# Nanobody substitutions against methylated-DNA–protein-cysteine methyltransferase

The target is methylated-DNA–protein-cysteine methyltransferase from a Bacillota bacterium.

Target sequence: MDRVFLSALESPVGTLRLASTSGGLVKVSLPAEGENGFLAWLALRFPGADLVCSSDENGEFHRQLEEYFQGSRTAFDCRVKVAGSAFTRQVLEETRRIPFGGTASYGEVAAAIGQPLAARAVGRALAANPLPIIIPCHRVIGKGGSLVGFGGGLVLKGWLLAHERRVLYGQPT

Starting nanobody, numbered sequentially along the chain: QVQLQESGGGLVQPGGSLRLSCAASGSTSSILLQGWYRQPPGKQREWVATIFSDDLTFYADSVKGRFAISRDNAKNTVYLQMNDLKPEDTAVYYCNALAGIRESWGQGTQVTVSS

All structures and binding effects here are computed predictions, not measurements.

## Design 1: L32W, F52M, S53N, L98E

Engineered into the starting nanobody, L32W, F52M, S53N and L98E greatly loosen predicted binding. Originally, binder L32 lies against target I141, G145 and L147, while F52 covers target L147, G158, L161 and A162. Binder S53 hydrogen-bonds to the target's G145 backbone, and L98 rests on target R165. The variant cannot be placed reliably, so contacts cannot explain the loss.

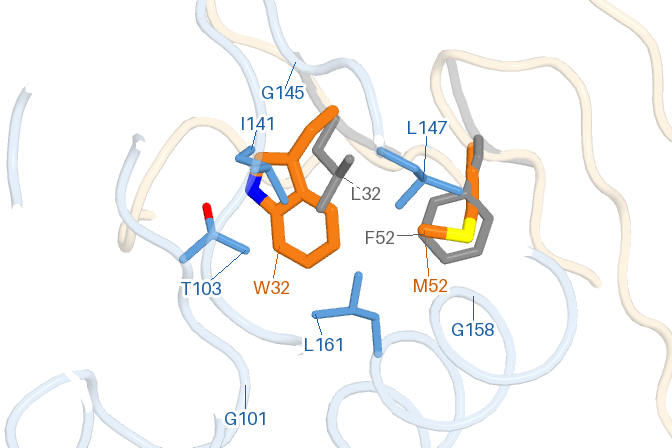
L32W and F52M are laid onto the earlier pose near target I141, L147 and L161, with old side chains gray, new ones orange and target residues blue. Each close-up shows one of several predicted models, with close polar atoms joined by dashes; the text follows the consensus of the predictions, so the two can differ.

## Design 2: S29Y, I31T, F52V, G100Q

According to the prediction, the S29Y, I31T, F52V, G100Q variant binds far worse than the starting nanobody. In CDR2, the smaller V52 keeps target L147 and G158 but no longer reaches L161 or A162. In CDR3, Q100 loses glycine's backbone-to-backbone hydrogen bond with target T103. Either loss may matter more than the CDR1 substitutions, which remove only glancing contacts.

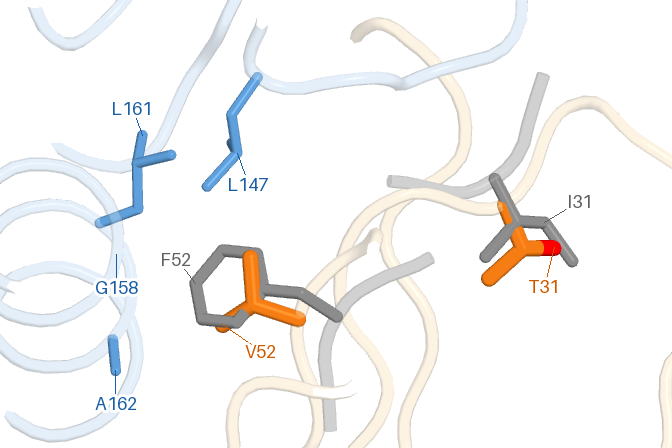
F52V and I31T are shown with target L147, G158, L161 and A162.

## Design 3: L33F

Following L33F, the binder is expected to bind much less tightly than the starting nanobody. This CDR1 position still meets target R165, but binder G100 loses a hydrogen bond to target T103. New contacts from binder S53 to target G144, G145 and S146 do not compensate. The ring may be too bulky here, disturbing CDR3.

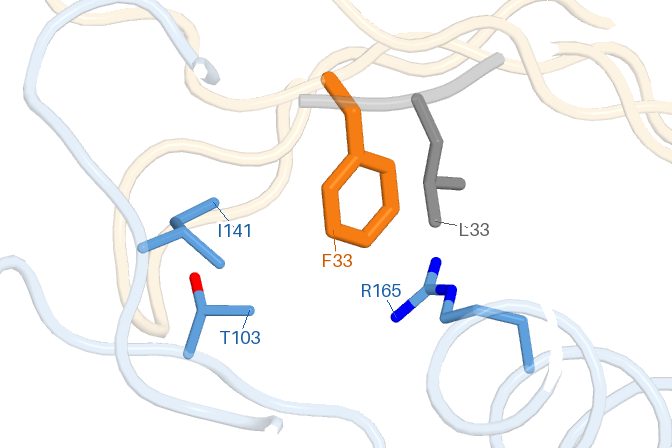
L33F is shown with target T103, I141 and R165.

## Design 4: S30D, D54M, F58R, N96K

Introduced into the starting nanobody, S30D, D54M, F58R and N96K sharply weaken modelled binding. Beforehand, binder D54 hydrogen-bonds to the target's L147 backbone, F58 lies on target G158 and W159, and N96 hydrogen-bonds to target R165. No trustworthy pose emerges. Losing an aromatic ring and putting lysine near a positive arginine are plausible costs, but neither is isolated.

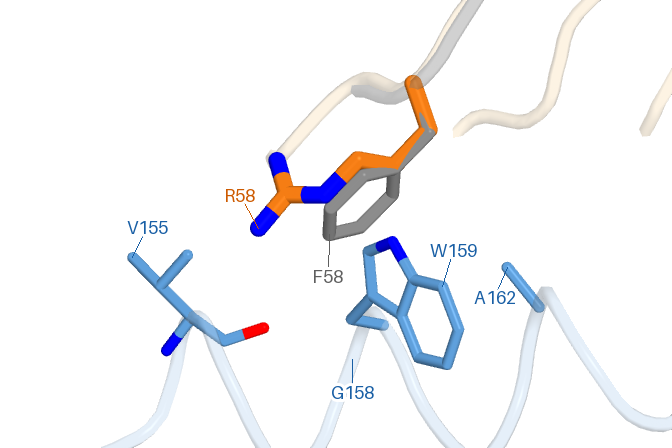
F58R is laid onto the earlier pose beside target V155, G158, W159 and A162.

## Design 5: S30L, F52M

The prediction has the S30L, F52M variant binding far worse than the starting nanobody. Binder position 30 gives up only a faint touch on target G144 and G145. Binder M52 retains target G158 and L161 but loses L147 and A162, suggesting that a flexible chain covers this nonpolar patch less well than a flat ring.

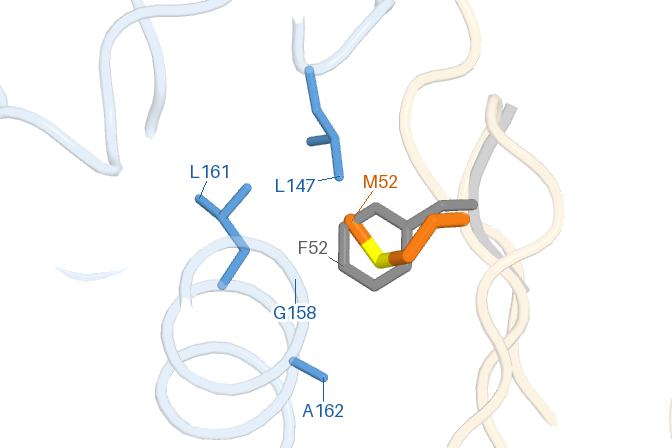
F52M is shown with target L147, G158, L161 and A162.

## Design 6: S53R

Following S53R, the binder is predicted to bind more tightly than the starting nanobody. The CDR2 serine hydrogen-bonds to the backbone of target G145. Arginine instead bonds to the G144 backbone and lies against G145, so its length may let it cover more of this target loop. S53R is carried forward.

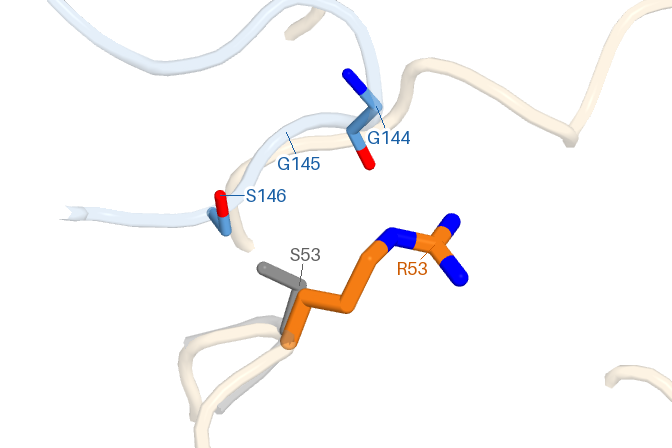
S53R is shown with target G144, G145 and S146.

## Design 7: S29F, L32A

Engineered into the best design so far, S29F and L32A tighten predicted binding. In CDR1, F29 only grazes target K143 and G144, and A32 trades leucine's packing against target I141 and G145 for a light touch. Contacts also disappear elsewhere, including the hydrogen bond from binder R45 to target Y169. The contacts do not explain the gain. Both substitutions are kept.

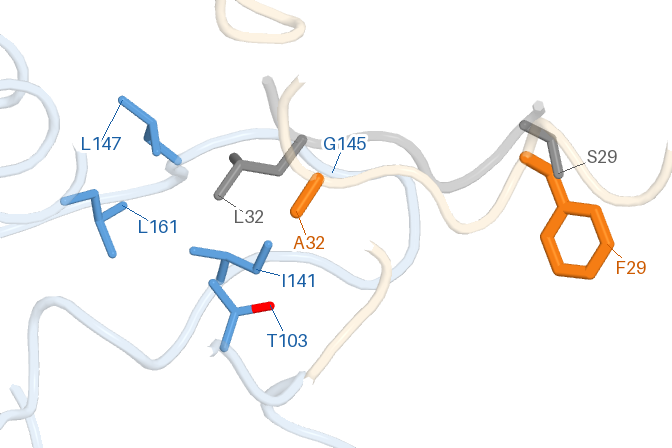
L32A and S29F are shown with target T103, I141, G145, L147 and L161.

## Design 8: I31S, E103I

According to the prediction, the I31S, E103I variant binds much worse than the best design so far. Binder position 31 remains peripheral. In CDR3, E103 forms a salt bridge with target R165 and a hydrogen bond with Y169, whereas isoleucine keeps only the packing against Y169. Losing those polar interactions probably outweighs new framework contacts with target Y169, G170 and Q171.

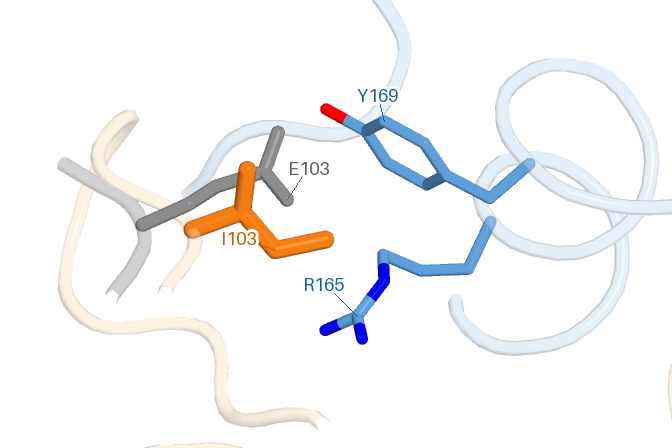
Binder E103I is shown with target R165 and Y169.

## Design 9: R53V

Following R53V, the binder is expected to bind about as tightly as the best design so far. Valine sits against target G145 just as arginine does, which suggests that covering this loop matters more than positive charge. R53 stays.

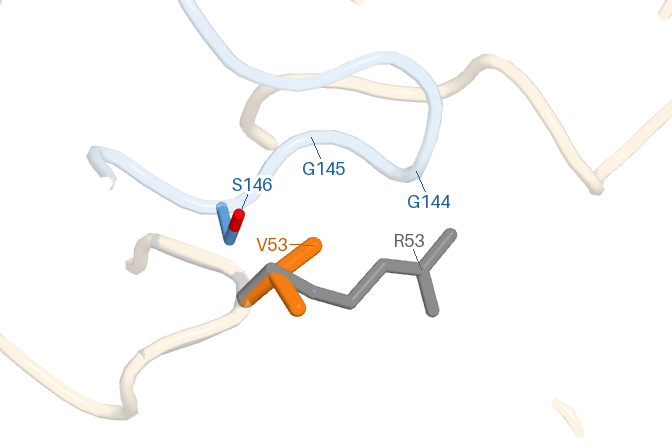
R53V is shown with target G144, G145 and S146.

## Design 10: R53G, D54R, I101P, E103F

Added to the best design so far, R53G, D54R, I101P and E103F greatly weaken computed binding. Before the change, binder R53 and D54 hold the target loop from G145 to L147, I101 touches target P99, and E103 pairs with target R165. The variant's placement is uncertain, so losing the acidic side chains is only one possible cause.

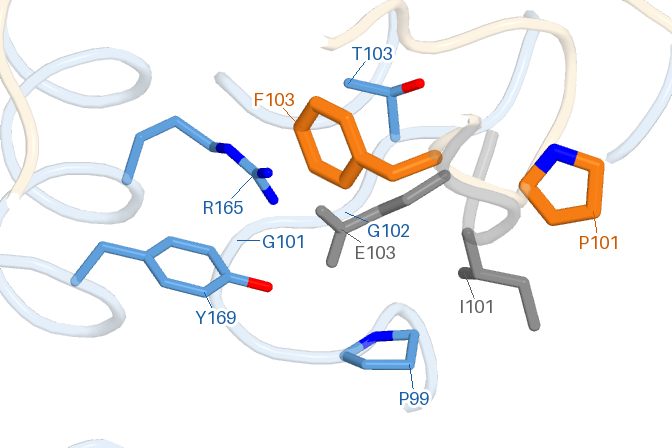
Binder E103F and I101P are laid onto the earlier pose near target P99, T103, R165 and Y169.

## Design 11: F52S, L98Y

In the prediction, the F52S, L98Y variant binds far worse than the best design so far. Serine removes the ring that covers target L147, G158 and L161, while tyrosine adds bulk where binder L98 meets target R165. Either could hurt, but there is no dependable pose to judge from.

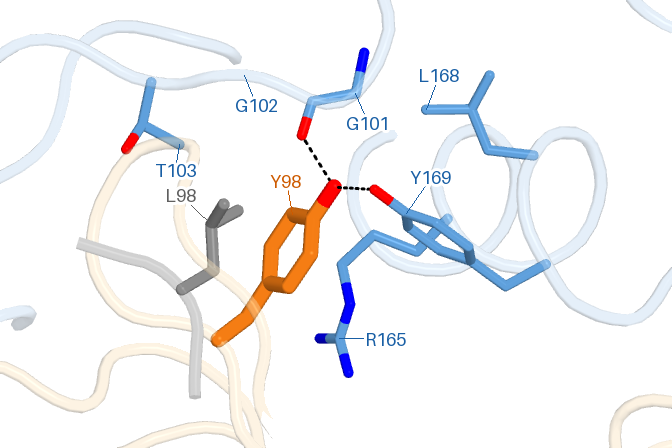
L98Y is shown with target T103, R165, L168 and Y169.

## Design 12: D54E, A99R, I101T, E103D

Following D54E, A99R, I101T and E103D, the binder is predicted to bind more tightly than the best design so far. Binder E54 preserves the contacts with target S146 and L147, T101 still meets target P99, and D103 keeps the salt bridge to target R165 and hydrogen bond to Y169. Binder R99, like alanine, makes no lasting contact.

Elsewhere, binder R45 regains its bond to the target's Y169 backbone, and T50 meets target A162. The fit may be subtly better, though no single substitution can be credited. All four are carried forward.

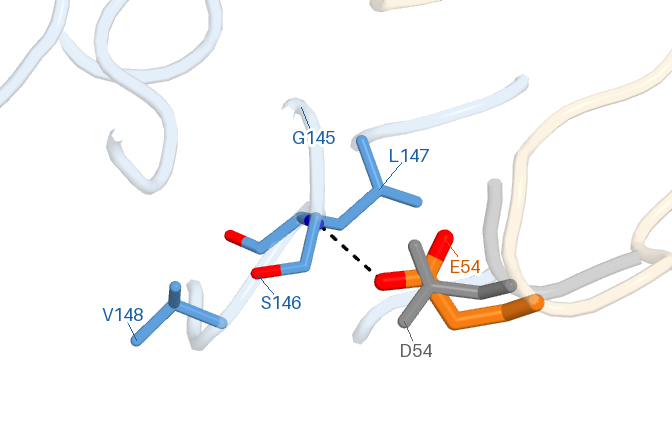
D54E is shown with target G145, S146, L147 and V148.

## Design 13: I31L, F52L, R53S, D103A

Built into the best design so far, I31L, F52L, R53S and D103A loosen predicted binding severely. Binder L52 reaches the same residues as phenylalanine, but S53 lets go of target G144 and G145. Binder A103 loses the salt bridge to target R165 and the hydrogen bond to Y169. This echoes design 8, although the acid's role is again not isolated.

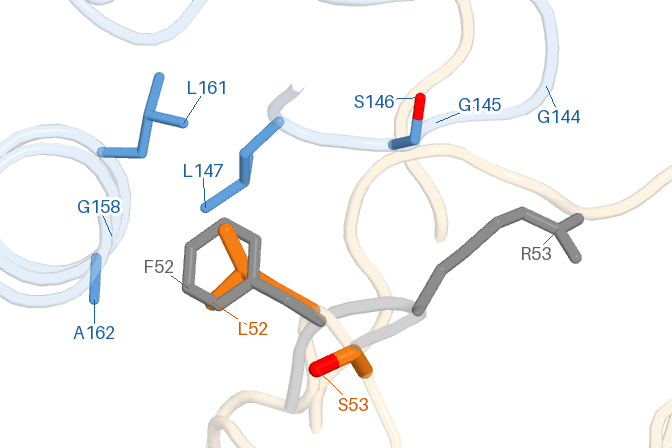
F52L and R53S are shown with target G144, G145, L147, G158 and L161.

## Design 14: F52L, G100D

According to the prediction, the F52L, G100D variant binds worse than the best design so far. Here binder L52 loses target L161, and binder L33 shifts from target R165 to L161. Binder D100 keeps its backbone hydrogen bonding to target T103 but brings a negative charge near target E108. Repulsion and thinner packing may both contribute.

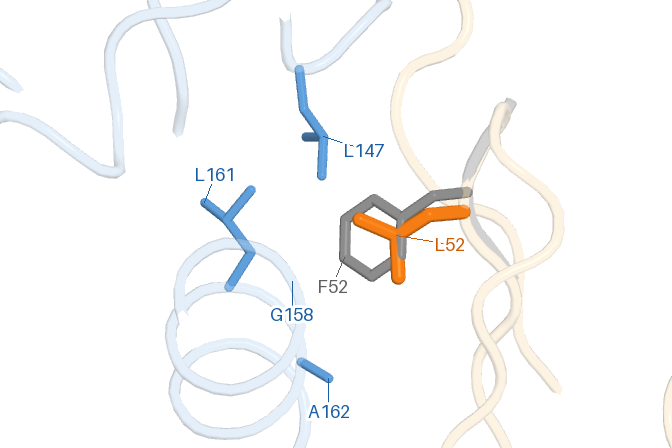
F52L is shown with target L147, G158, L161 and A162.

## Design 15: A32V

Following A32V, modelled binding is about as tight as in the best design so far. Valine settles against target T103 and I141, which alanine only brushes, while binder R53 loses its packing against target G145. These changes may offset each other. A32 stays.

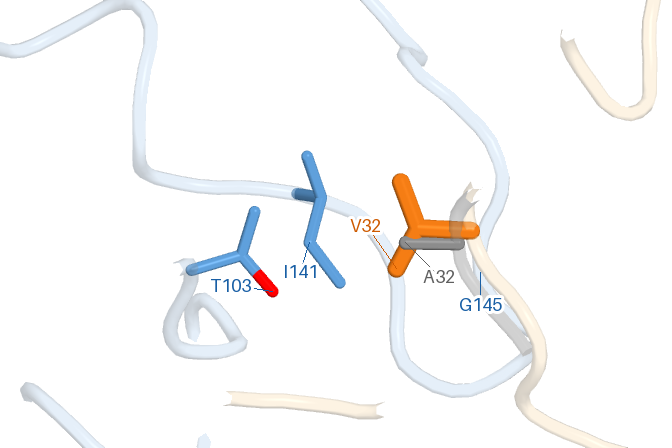
A32V is shown with target T103, I141 and G145.

## The final design

Design 12 is the best overall, with far better predicted binding than the start and a confidently modelled interface. It carries S29F, L32A, S53R, D54E, A99R, I101T and E103D.

Final sequence: QVQLQESGGGLVQPGGSLRLSCAASGSTFSIALQGWYRQPPGKQREWVATIFREDLTFYADSVKGRFAISRDNAKNTVYLQMNDLKPEDTAVYYCNALRGTRDSWGQGTQVTVSS

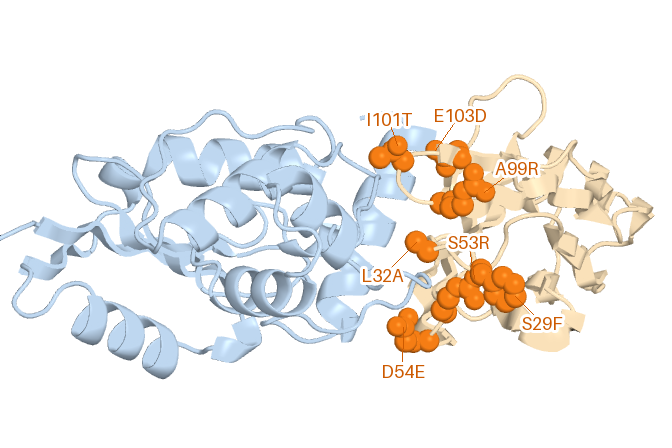
The final complex shows the target in pale blue, the binder in pale orange and side chains that differ from the start as orange spheres.

## What this target wants from a binder

The predictions favor aromatic rings at binder positions 52 and 58, covering target L147 and the helix face from G158 to A162. Along the target's G144–L147 loop, they favor arginine or valine at binder 53 and an acid that hydrogen-bonds to the backbone at 54. Binder 32 accepts alanine or valine.

Around target R165 and Y169, the favored arrangement is an acid at binder 103, supported by binder L33, N96 and L98 and framework Y37, R45 and W105. Binder G100 pairs its backbone with target T103.

The clearest thing to avoid is phenylalanine at binder 33. Replacing binder F52 or G100, or removing the acid at 103, also consistently accompanies weaker predicted binding, though always alongside other substitutions.